The target was the CTP/GMP synthase operon protein from Halobacteria.

Target sequence: MSMDAIVAGPDEDDIGEALEAAGADVARVTGVLSRPTLEEAGVLEAELYVLTDVSEATTIPIVCDLNDEIRTVVYARETIPDFIKGQLDLAVDPQLMDAAVVADELTS

Starting nanobody, numbered sequentially along the chain: QLQLVESGGGLVQAGGSLRLSCTASGSVGTMGWFRQGPGKEREFVAVIGSSRGVTYYVDSVKGRFTISRDNAKNTLYLQMNSLKSEDTAVYYCAAFDMRTGHYDYWGKGTRVTVSS

The predicted pose of the binder on its target:
């Protein structure tokens, strides 16, 4: 059974590609991030939500409300807003850890 | 509190080899090596994941350095071959804290001097 993951935002630092290489099924959402688009991407059943665009940080509480078992990750270079820090399982700056290593930790 | 202790540093001639060790006081996840040369900022050297042992290296050490770990001993290794004078530095062991997304645990360092 492969892991179902959502990557929300651009994949400039290759976290989506690294997750796929590690065996995850990745749904990518690059347009409007709303409850309907997240549900269409499979958020209700997904195991992992990875946000790469910190300007969409409000999706973290939405995702947690929709799926209380999902793991939430920020993989982005920008500073993380305080209001989501308690709902994140992981926040990593790509400059500090390569996507291949992060993907290995997340899919294990 | 997690403690990291490096060993294995010393004086070595260019072209030579050294093996660094880092023993952690408890179970750790992702670990890495950093170094700080004279008058330089601390720089990343290598990292190894805890699950499948995925590794990543800075370009300047690829093919010469090998990071490895022994989880039963809570020990991280750095095998350094074909050493160059620019590898002279204090080498630091670091552990990544998944909760903060940073390397929050650091050893005191072990000095490596590569003479010509």
């Amino acid at each position: 059974m492969s892991m179902d993951a959502i990557v929300a935002g651009p994949d400039e630092d290759d976290i989506g590609e690294a997750l796929e290489a590690a065996g995850a099924d990745v749904a990518r959402v690059t347009g409007v991030l709303s409850r309907p688009t997240l549900e269409e991407a499979g958020v209700l059943e997904a195991e992992l939500y990875v946000l790469t665009d910190v300007s969409e940080a409000t999706t973290i509480p939405i995702v947690c409300d929709l799926n209380d078992e999902i793991r939430t990750v920020v993989y982005a270079r920008e500073t993380i807003p305080d209001f989501i820090k308690g709902q994140l399982d992981l926040a990593v700056d790509p400059q500090l850890m390569d996507a291949a290593v992060v993907a290995d930790e997340l899919t294990s | 509190q997690l403690q990291l202790v490096e060993s294995g540093g010393g004086l070595v001639q260019a072209g030579g080899s050294l093996r660094l060790s880092c023993t952690a006081s408890g179970s750790v996840g992702t670990m890495g090596w950093f170094r700080q040369g004279p008058g330089k900022e601390r720089e990343f050297v290598a990292v190894i994941g805890s699950s499948r042992g995925v590794t990543y290296y800075v370009d300047s050490v690829k093919g010469r350095f090998t990071i490895s770990r022994d989880n039963a001993k809570n020990t991280l290794y750095l095998q350094m071959n074909s050493l160059k004078s620019e590898d002279t530095a204090v080498y630091y062991c670091a552990a990544f804290d998944m909760r903060t997304g940073h390397y929050d645990y650091w050893g005191k360092g072990t000095r490596v001097t590569v003479s010509s």

All structures were predicted, and all changes in binding were estimated computationally from those structures rather than measured.

## Mutant Y56K

Y56K, just after the binder's CDR2, scored above the starting design. The tyrosine had only packed against target D98, whereas the lysine kept that packing and added a salt bridge, which probably explains the gain. Nearby, binder V47 came into contact with target M97, and binder R52 gained a hydrogen bond to the backbone of target D104. This mutant became the incumbent, the design on which further substitutions were made.

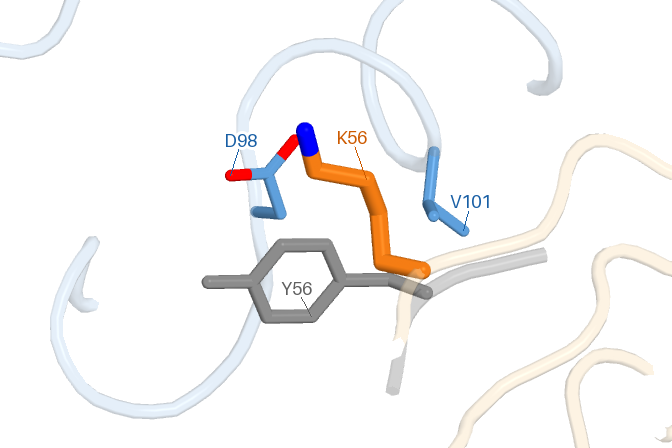
Y56K beside target D98 and V101, with the old side chain in gray, the new one in orange and target residues in blue. Dashes in these pictures mark polar contacts in a single prediction; the text goes by what most predictions agree on, which may be fewer bonds.

## Mutant F96T

The CDR3 substitution F96T scored far below the incumbent. The phenylalanine had rested on target V92 and M97, and with threonine the binder could not be placed reliably. A short, polar side chain presumably could not cover this hydrophobic surface.

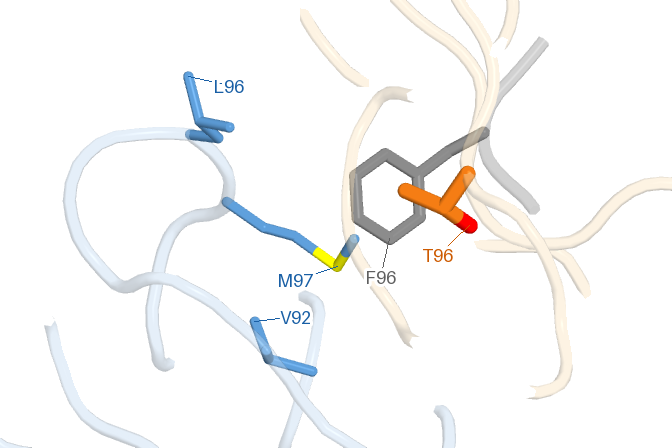
F96T with target V92, L96 and M97.

## Mutant Y103I

With Y103I, later in CDR3, the design scored far below the incumbent. The tyrosine had only grazed target L96 and M97, yet its replacement left no dependable predicted complex. Such light contacts do not explain the size of the loss, although the tyrosine may have helped to shape the loop.

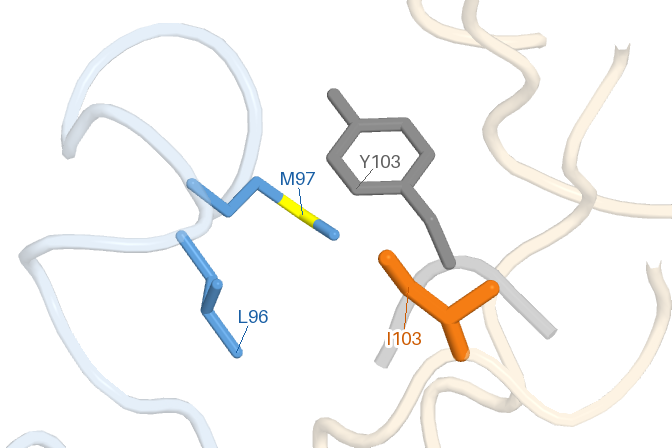
Y103I with target L96 and M97.

## Mutant Y103F

Y103F also scored far below the incumbent. Phenylalanine retained the ring that had lain near target L96 and M97, but the binding mode again became uncertain. Only the hydroxyl was removed, which suggests that this group mattered, though no hydrogen bond from it to the target was seen.

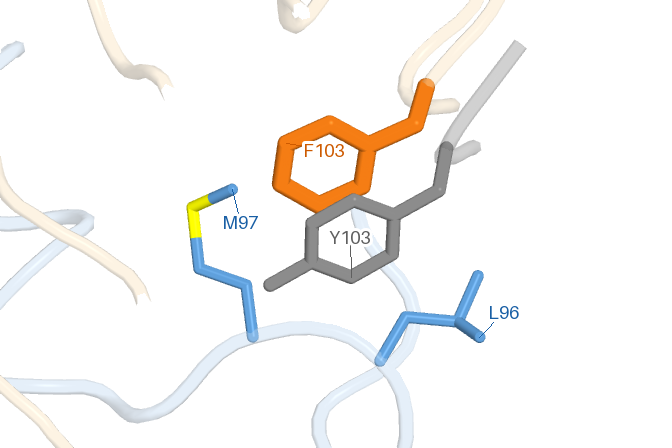
Y103F beside target L96 and M97.

## Mutant R52P

In CDR2, R52P scored below the incumbent. The arginine had engaged target D104 through packing, hydrogen bonds and a salt bridge, and had also hydrogen-bonded to target T107. Proline, which has neither a charge nor a backbone NH, made no lasting contact. Binder T30 and S50 gained contacts along the target helix, apparently too little to compensate, and binder V47 lost its contact with target M97.

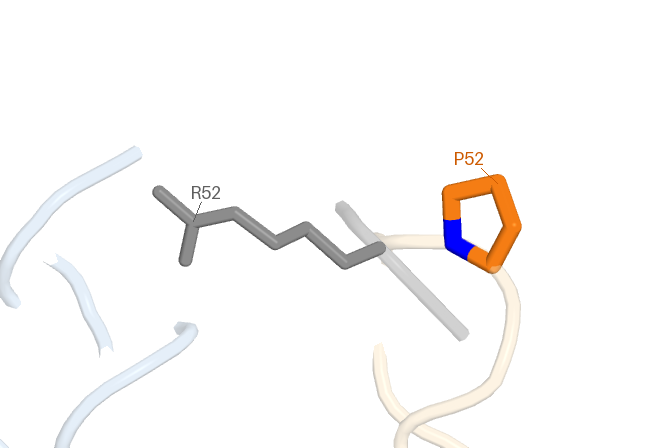
R52P, with the old binder superimposed on the new pose and no target residue near enough to draw.

## Mutant G101V

G101V, in CDR3, scored far below the incumbent. The glycine had lightly touched target A91 and L96, and the valine mutant had no well-defined placement. A branched side chain may have crowded the target strand around A91 or disfavored a backbone conformation open to glycine.

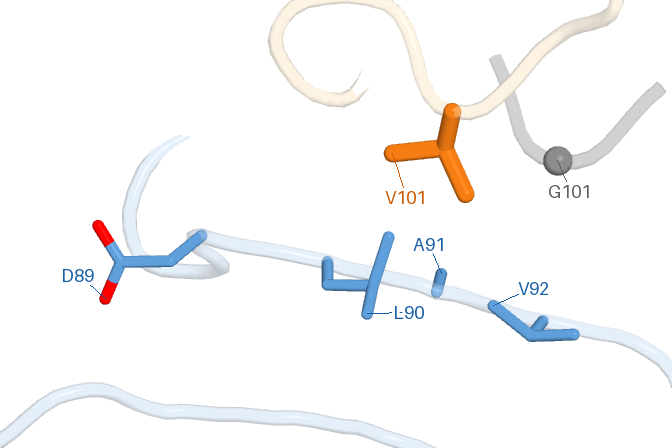
G101V with target D89, L90, A91 and V92.

## Mutant F96I

The F96I mutant scored far below the incumbent. Although isoleucine is hydrophobic, exchanging it for the ring on target V92 and M97 gave no trustworthy complex. Together with F96T, this suggests that the site needed the reach or flat face of phenylalanine, or tolerated β-branching poorly.

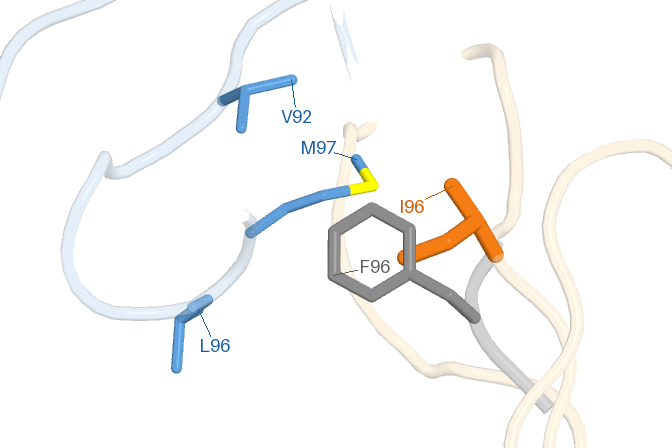
F96I beside target V92, L96 and M97.

## Mutant R52K

R52K scored about level with the incumbent and was not kept. Lysine preserved the packing and salt bridge with target D104 and a hydrogen bond to target T107, but lacked arginine's bonds to the backbones of those residues. A long, positively charged side chain therefore seemed sufficient.

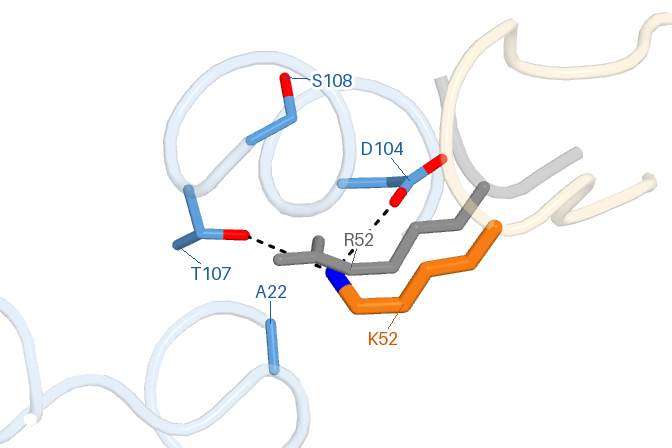
R52K with target A22, D104, T107 and S108.

## Mutant M98Y

M98Y, in CDR3, scored above the incumbent and was carried forward with Y56K. The methionine had packed against target L90 and E105. Tyrosine kept both contacts, reached target V92 and formed a main-chain hydrogen bond with the backbone of target A91. The rigid ring probably seated the loop better against this strand. Elsewhere, binder V47 and S51 gained contacts, while binder T30, S50 and R52 lost some hydrogen bonding.

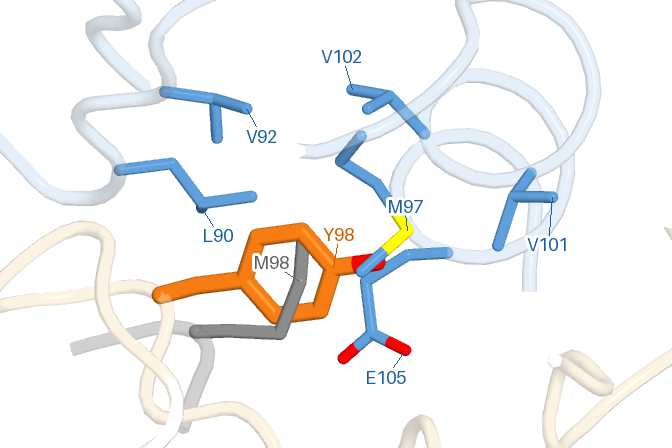
M98Y with target L90, V92, M97, V101, V102 and E105.

## Mutant Y103N

Y103N scored far below the new incumbent. In this background the tyrosine packed against target M97, and with the smaller, polar asparagine no reliable arrangement was found. Polarity alone thus appeared no more adequate than the hydrophobic side chains tried earlier.

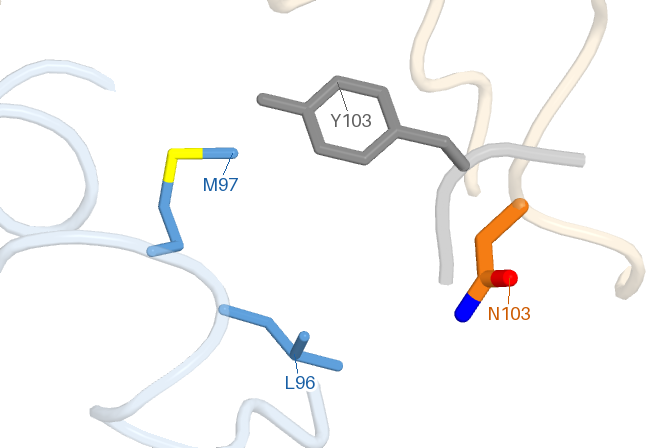
Y103N superimposed on the earlier design's pose, with target L96 and M97.

## Mutant G29S

The CDR1 substitution G29S scored above the incumbent and joined Y56K+M98Y. Serine, like glycine, only brushed target E105, and the sole change elsewhere was the loss of packing between binder V47 and target V101. The contacts do not account for the gain; serine may have made the loop less flexible.

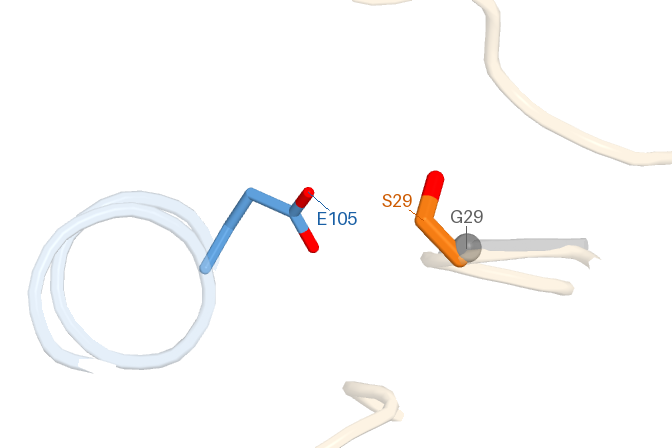
G29S with target E105.

## Mutant H102N

H102N, in CDR3, scored roughly on a par with the incumbent, so histidine was retained. Both side chains made only glancing contact with target L96, consistent with a peripheral position.

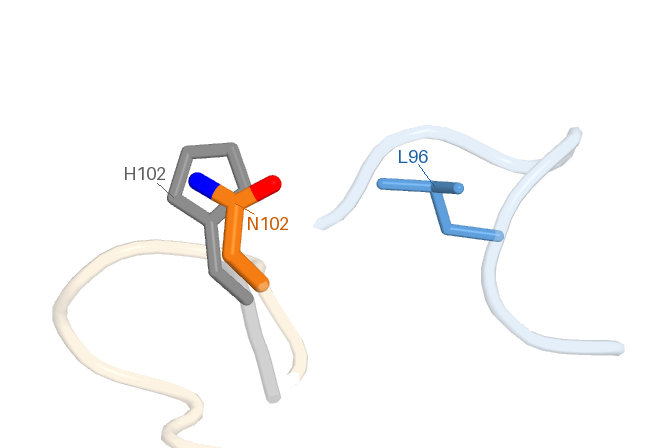
H102N with target L96.

## Mutant Y98H

With Y98H, the binder scored far below the incumbent. The tyrosine had spanned target L90, V92 and E105 while its backbone bonded to A91, but the histidine mutant could not be positioned with confidence. Since methionine had also been accommodated, the site probably required size and hydrophobic surface more than a ring as such.

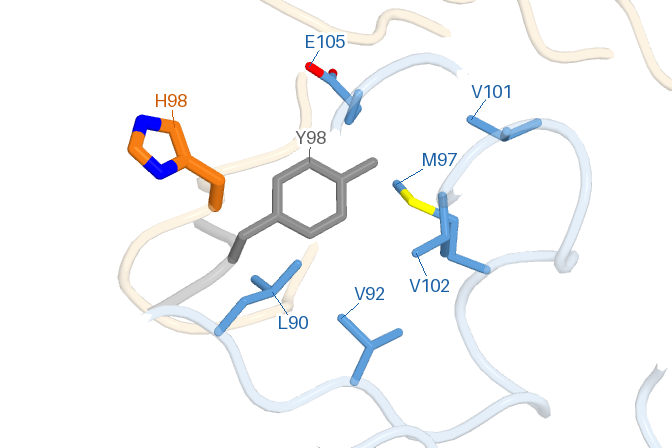
Y98H beside target L90, V92, M97, V101, V102 and E105.

## Mutant S29Y

S29Y scored below the incumbent. Tyrosine packed against target E105, which serine had scarcely reached, and binder T30 and S50 gained hydrogen bonds to the same glutamate. However, the backbone of binder S51 lost its bond to target D104. The added bulk may have shifted the neighboring CDR2 unfavorably.

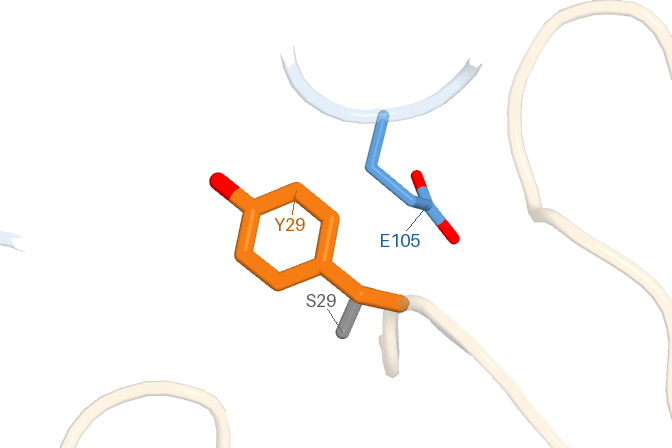
S29Y with target E105.

## Mutant V47F

V47F, just before CDR2, scored far below the incumbent. The valine had sat against target M97, and phenylalanine left the complex poorly defined. Binder T30, F96 and Y103 also surrounded that methionine, so there was probably no room for another ring.

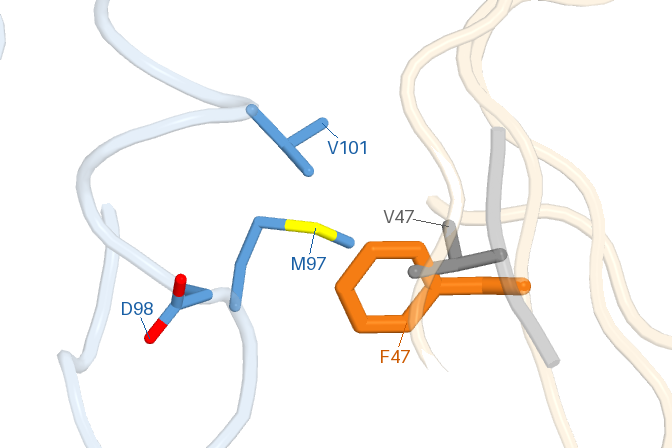
V47F with target M97, D98 and V101.

## Mutant R99N

The CDR3 mutant R99N scored below the incumbent. Arginine had made marginal contact with target D89 and A91, whereas asparagine made none that persisted. Binder S50 also lost its hydrogen bond to target E105, and binder S51 its backbone bond to target D104 and its packing on S108. Removing a positive charge near an acidic surface may have contributed.

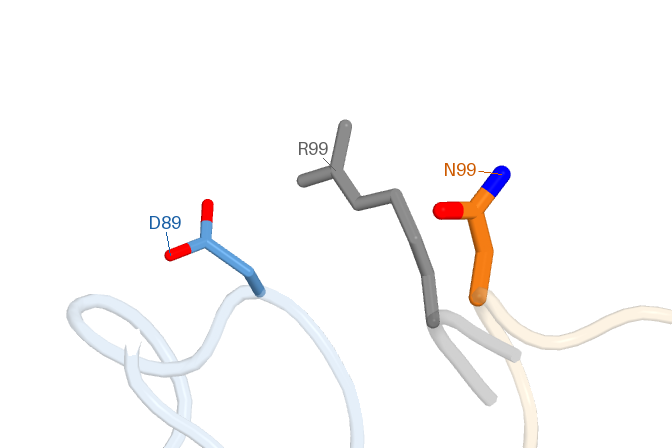
R99N with target D89.

## Mutant G53K

G53K, in CDR2, scored about the same as the incumbent and was not adopted. Glycine had skimmed target D104, and lysine found no stable partner. Binder S50 and S51 gained hydrogen bonds to that aspartate, while binder R52 lost its salt bridge and backbone bond to it. These changes may have cancelled out, and the extra charge brought no evident benefit.

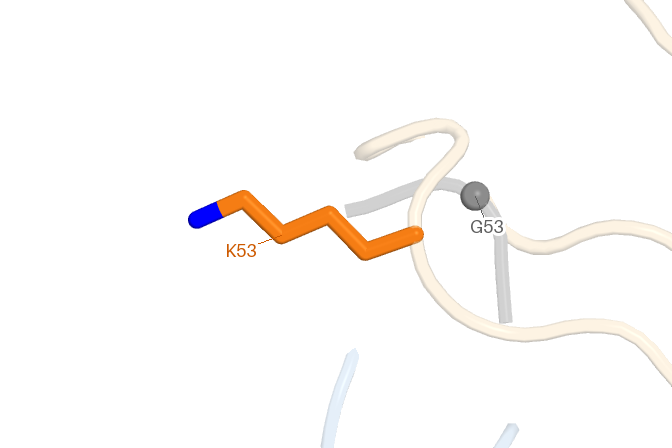
G53K, with no target residue near enough to draw.

## Mutant S29I

S29I scored below the incumbent. Isoleucine turned serine's light touch on target E105 into packing, but binder S50 lost its hydrogen bond to that residue. Binder S51 exchanged packing on target S108 for a hydrogen bond and, as in S29Y, lost its backbone bond to target D104. Both bulky substitutions thus seemed to disturb CDR2.

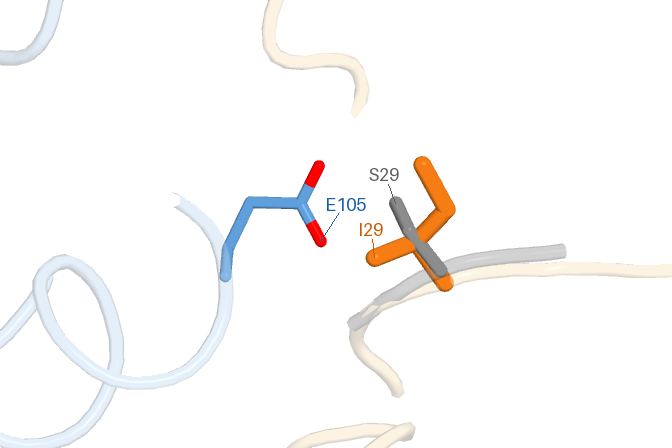
S29I with target E105.

## The final design and the target's preferences

The best design, G29S+Y56K+M98Y, scored far above the starting nanobody, and its interface was predicted with confidence.

Final sequence: QLQLVESGGGLVQAGGSLRLSCTASGSVSTMGWFRQGPGKEREFVAVIGSSRGVTKYVDSVKGRFTISRDNAKNTLYLQMNSLKSEDTAVYYCAAFDYRTGHYDYWGKGTRVTVSS

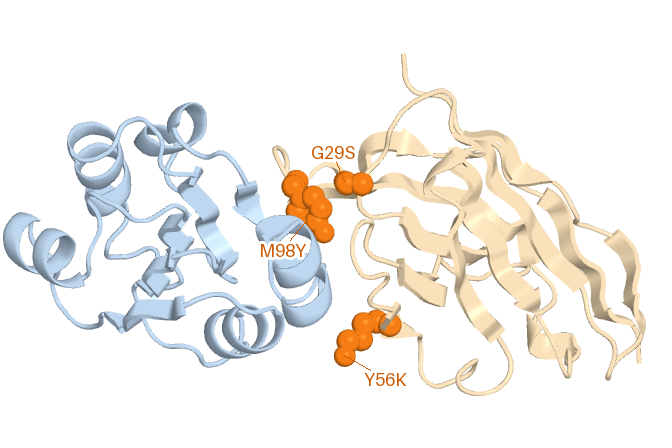
The final complex, with the target in pale blue, the binder in pale orange and side chains that differ from the start as orange spheres.

The predictions favored a binder that covered the target's hydrophobic L90, V92 and M97 with large CDR3 side chains: phenylalanine at binder position 96 and tyrosines at 98 and 103. In the final complex, the backbones of binder Y98 and G101 paired with target A91, while binder T30 and V47 flanked target M97.

Beside this patch, the predictions favored positive charges within reach of target aspartates: lysine at binder position 56 for D98, and arginine or lysine at 52 for D104. Arginine was also preferred to asparagine at 99. Binder S50 and S51 hydrogen-bonded to the target helix and V54 packed against it, although none of these was varied.

Serine was the best residue tried at binder position 29, while the substitutions at 53 and 102 made little difference. The predictions disfavored bulkier side chains at 29, 47 and 101, proline at 52, histidine at 98, and every tested replacement of F96 or Y103, even the removal of a single hydroxyl.